Designing a minibinder against the Bordetella serine/threonine-protein kinase BtrW

The target was BtrW, with this sequence: MSSKTDTLELSVTATTATDALYWLEHIALRDRWSARLRFTLTLCADEALNNIVSHAFTPGHPAAIHLTLRQTRREVSLHIADNGAAYDPTQALSPPLARSLDDAQPGGHGLRLMRHFMHALSYQRRDGWNHLTLTSHSAPES

The starting binder had this sequence: MRRFPGTREEAAEAIELLMEDYGDSPDEFRERQARNGLPPIDSPEEKEALKAILTQVLERKLDRR

The structures and binding effects below, however plausible, were all computed rather than measured.

The first step changed binder residues P to Q at position 5, L to G at 17 and A to R at 34. Computed binding held level, and the starting design was kept. The binder shifted, giving up the contacts of P5 with target F39 and L17 with target A35. Possibly in compensation, binder E10 and A11 reached target F39, and E10 formed a salt bridge with target R38.

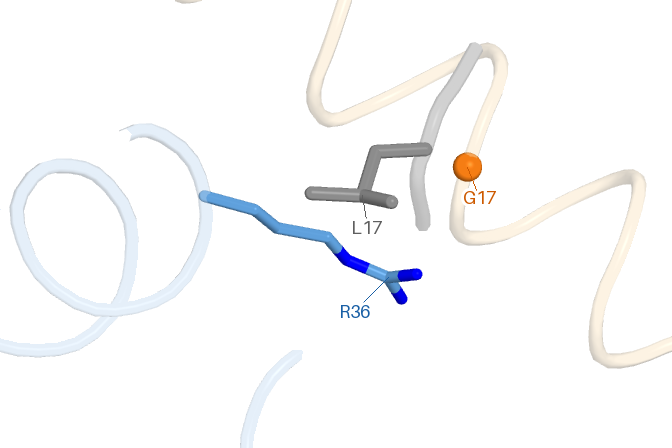
L17G near target R36, with the old binder laid onto the new pose, the old side chain gray, the new orange and target residues blue. Throughout, dashed lines are the polar contacts of just the one model drawn; the text counts only contacts that most of the models share.

Next, K to M at position 47, in the binder's third helix, was predicted to be advantageous and was carried forward. Neither side chain touched the target steadily, so the contacts did not explain the gain.

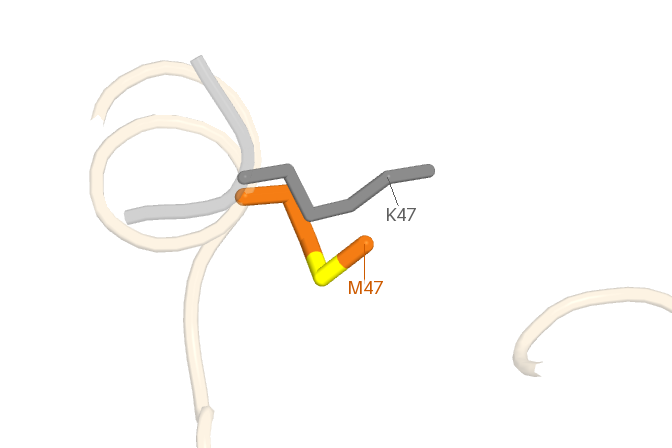
K47M, with no target residue close enough to draw.

The following step combined P to Q at position 5, L to G at 17 and V to L at 57. Computed binding went up, giving a new best design so far. The binder shifted, and its E10 and A11 gained the same contacts as before. Where V57 had touched target H109 and L113, the longer leucine also reached L101 and R112. That reach plausibly helped, although leucine was never tested alone.

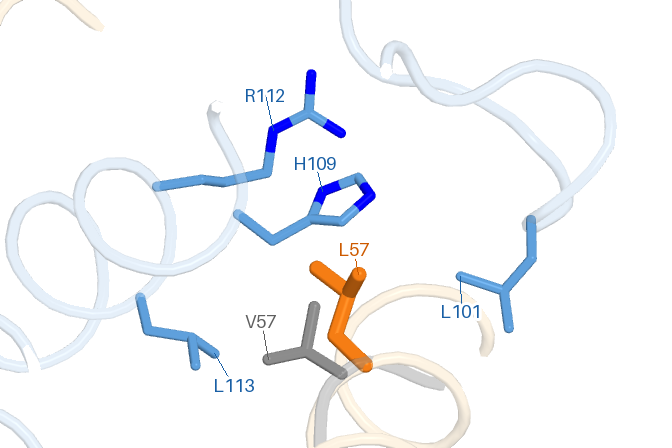
V57L with target L101, H109, R112 and L113, the old binder laid onto the new pose.

A to I at position 11 scored below the best design so far. Both side chains lay against target F39, while farther away binder I53 lost contact with target S100. The branched isoleucine may have been too bulky for this spot on the first helix.

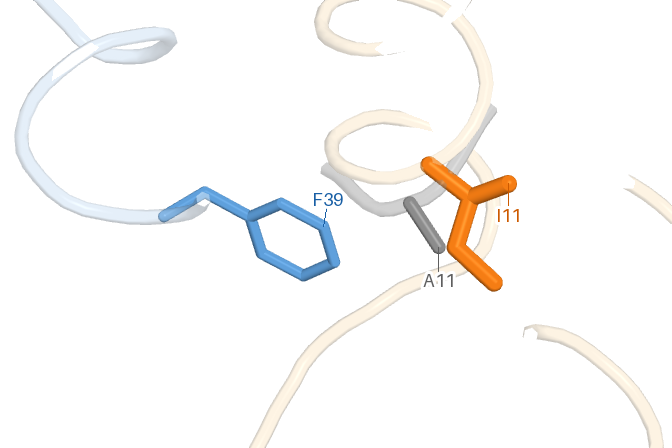
A11I beside target F39.

Substituting G to R at position 23, R to L at 32 and L to M at 57 left computed binding about the same, and the set was dropped. R23 made no steady contact. L32 removed a positive charge near target R36 but gave up hydrogen bonds to target H116 and H119. M57 held target H109 and L113 while losing L101 and R112. Gains and losses may have cancelled.

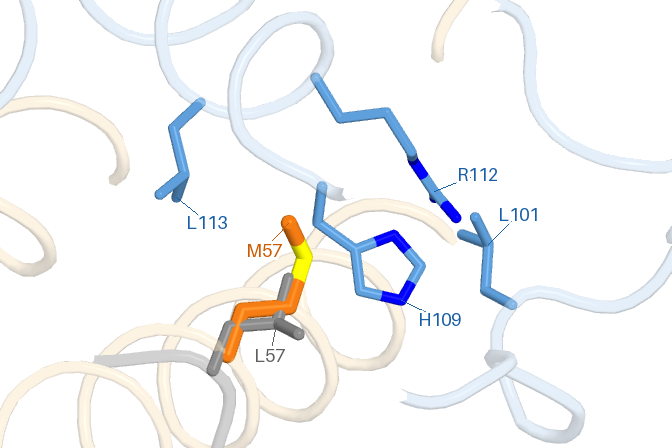
L57M with target L101, H109, R112 and L113.

With F to A at position 4, E to K at 10 and R to I at 32, computed binding went down sharply. The binder could not be placed reliably, so its new contacts were unknown. Alanine lacked the ring that had covered target F39, T42 and L43, and lysine reversed the charge that had paired with target R38. Either could have contributed.

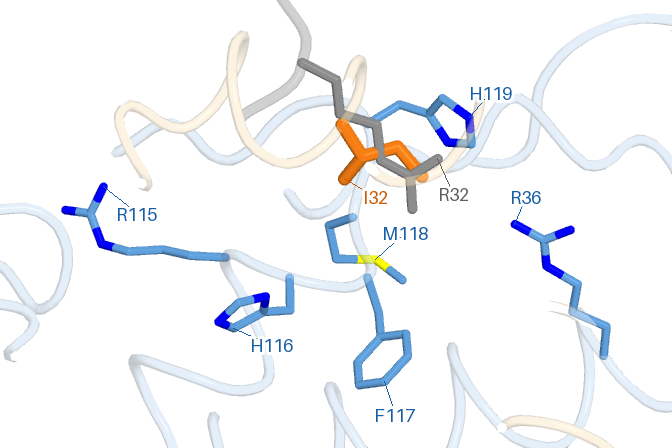
R32I with target R36 and R115 through H119.

R to N at position 3, Q to R at 5 and R to Q at 32 were predicted to be tolerated, but were not retained. N3 only grazed target T18, and R5 found no steady partner. Q32 stayed against target H119 and hydrogen-bonded to the backbone of M118, again suggesting that position 32 could do without arginine.

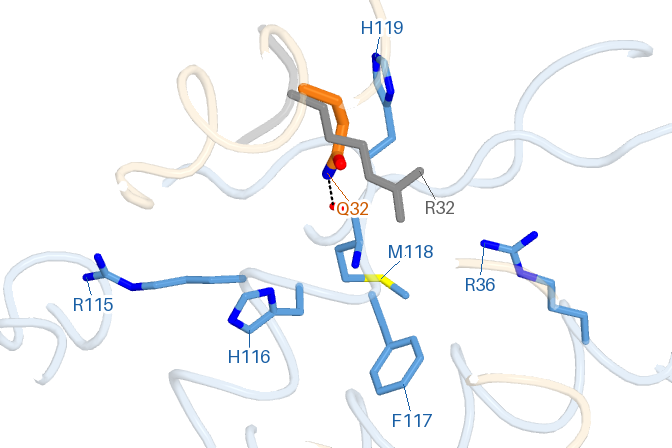
R32Q with target R36 and R115 through H119.

A design with D to N at position 21, R to P at 32 and P to E at 39 scored far below the best design so far. None of the new residues held a steady contact. Neutral N21 lost the salt bridge to target R36, while P32 lost its hold on target H116 and H119. Proline, which lacks a backbone amide hydrogen, may also have disturbed the second helix.

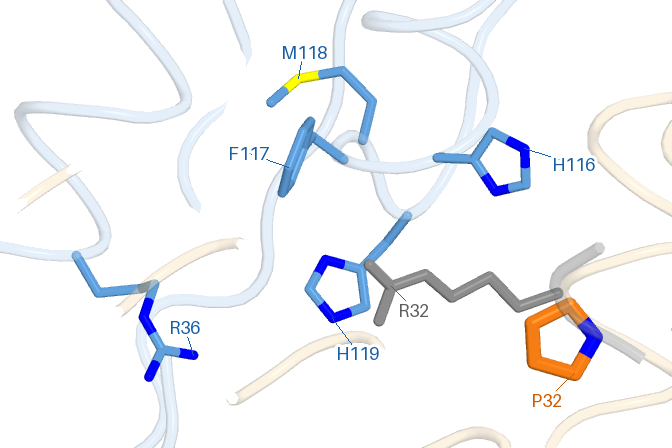
R32P with target R36 and H116 through H119.

Then came G to R at position 23, R to V at 32 and I to E at 53. This combination scored above the best design so far and replaced it. E53 traded isoleucine's contacts with target R99 and S100 for a salt bridge with target R112. V32 rested on target H119 without placing a like charge near R36, and R23 made no steady contact. Since arginine at 23 and an uncharged residue at 32 had appeared earlier without a gain, the new salt bridge was a likely, though unproven, contributor.

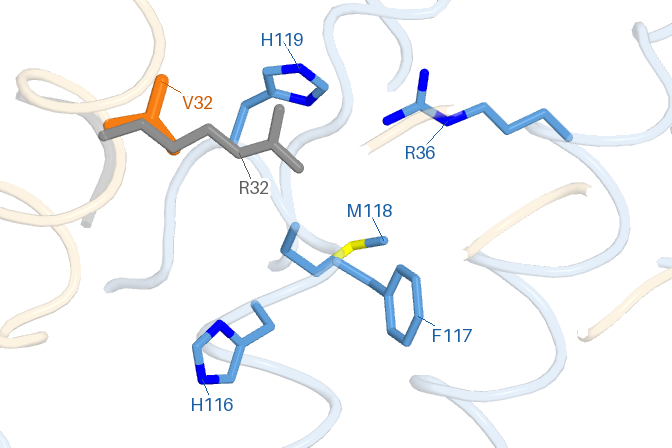
R32V with target R36 and H116 through H119.

D to I at position 21, L to F at 50 and E to Y at 53 were predicted to be very damaging. F50 touched target H116 as leucine had, and Y53 joined it there. However, the salt bridges from position 21 to target R36 and from 53 to target R112 both vanished. A new one between binder E20 and target R36 apparently could not compensate.

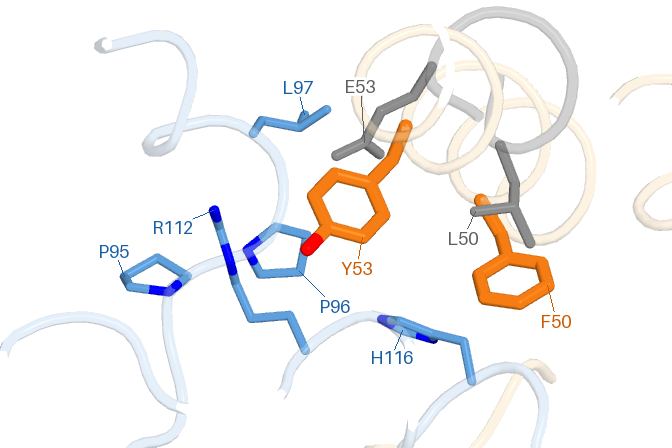
E53Y and L50F with target P95, P96, L97, R112 and H116.

Computed binding went down steeply with T to D at position 7, D to Y at 21 and K to T at 61. D7 had no steady partner, and Y21 lay against target R36 without offering a negative charge. Short, neutral T61 lost lysine's salt bridges to target D46 and E47. The binder also shifted, and its F4 came away from target F39 and L43.

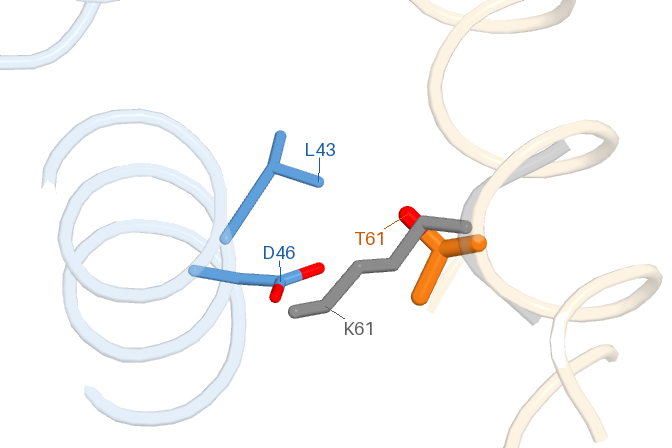
K61T with target L43 and D46, the old binder laid onto the new pose.

Another step, R to K at position 3, F to N at 4 and R to S at 35, scored well below the best design so far. Binder R3 had spanned target A17, T18, L21 and D46 and hydrogen-bonded to N50, but neither K3 nor N4 held the target steadily. Polar asparagine was probably a poor replacement for a ring on a largely nonpolar patch. S35 also lost arginine's hydrogen bond to the backbone of target H119.

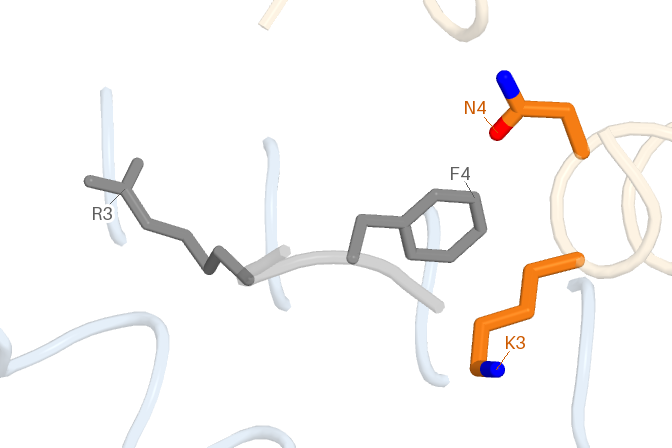
F4N and R3K, the old binder laid onto the new pose, with no target residue close enough to draw.

M to I at position 1, R to V at 3 and L to F at 57 were together predicted to be damaging. I1 reached target A14, but V3 kept only target T18 among arginine's partners. F57 stayed on target L113, exchanging H109 and R112 for E47, G110 and M114. The ring may have displaced its neighbors, since binder L54 and L58 each lost a contact.

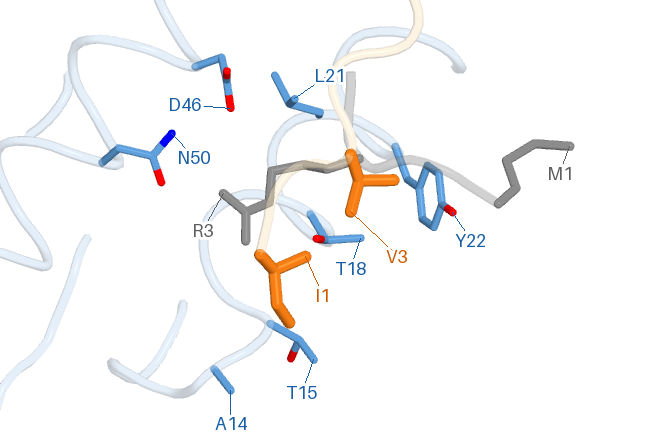
R3V and M1I with target A14, T15, T18, L21, Y22, D46 and N50.

After V to M at position 32, L to A at 38 and K to Q at 61, computed binding went far down. M32 preserved the contact with target H119, but small A38 lost target R115 and only brushed H116. Q61 hydrogen-bonded to target E47 yet, being neutral, could not replace the salt bridges to D46 and E47. Lost packing and lost charge may both have mattered.

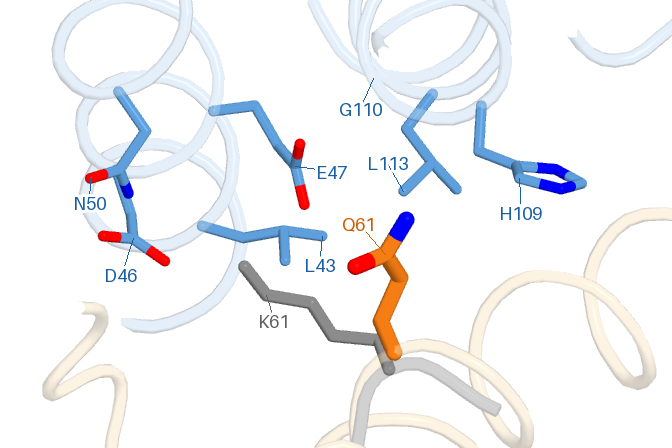
K61Q with target residues including L43, D46, E47 and L113.

L to I at position 58 was predicted to be tolerated, though without a gain, so leucine stayed. Both isomers contacted target F39, L43, L113 and F117, suggesting that this hydrophobic patch accepted different branching at the same size.

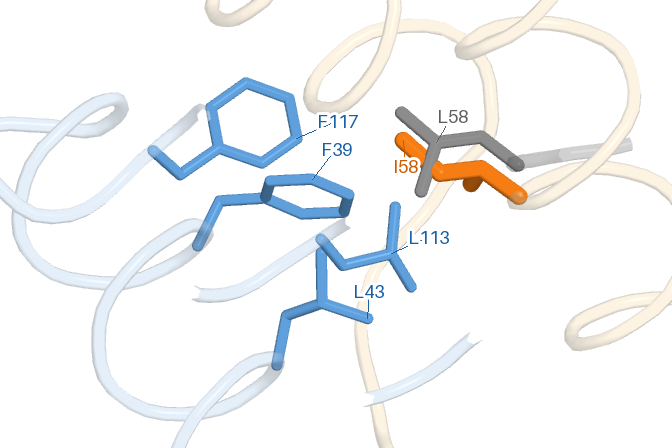
L58I with target F39, L43, L113 and F117.

A to Y at position 14 scored far below the best design so far. Tyrosine kept alanine's contacts with target F39 and F117, added R36 and T40, and hydrogen-bonded to the backbone of H116. Yet binder G17 lost its backbone hydrogen bond to target R36, and binder L18 left target F117. The large ring probably wedged the first helix out of position, despite making more contacts itself.

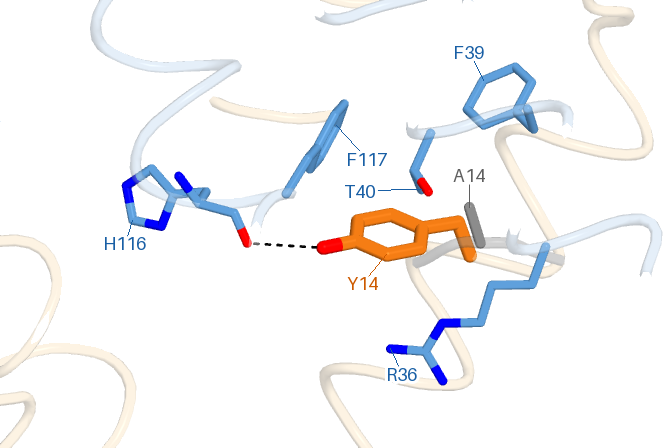
A14Y with target R36, F39, T40, H116 and F117.

The best design overall scored far above the start and had a confidently predicted interface. It carried Q5, G17, R23, V32, M47, E53 and L57: MRRFQGTREEAAEAIEGLMEDYRDSPDEFREVQARNGLPPIDSPEEMEALKAELTQLLERKLDRR

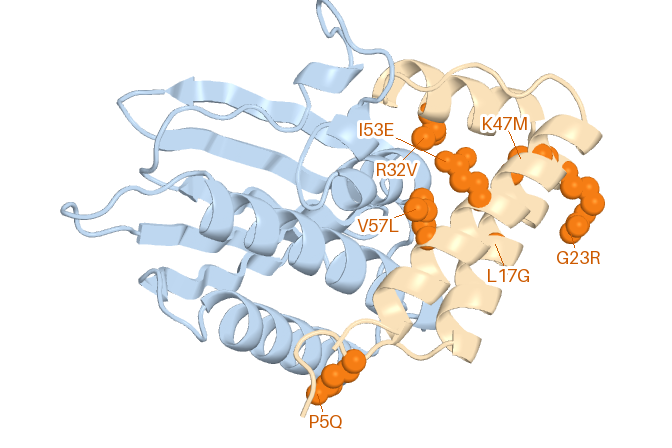
The final complex, with the target pale blue, the binder pale orange and side chains that differ from the start as orange spheres.

The predictions favored nonpolar cover for target F39, L43, L113 and F117, supplied by phenylalanine at binder position 4, leucine at 57, and leucine or isoleucine at 58. They also favored small residues at binder positions 11 and 14, where single bulkier substitutions lowered computed binding.

Around this core, they favored complementary charges, with binder E10 facing target R38, D21 facing R36, E53 facing R112, and K61 facing D46 and E47. Binder R3, R35 and L38 added contacts at the edges, while position 32 accepted several side chains. This evidence came from combined substitutions, so individual contributions remained uncertain. The changes to avoid, according to the predictions, were crowding the first helix, removing the ring at position 4, placing proline in the second helix and neutralizing the charges at 21 and 61.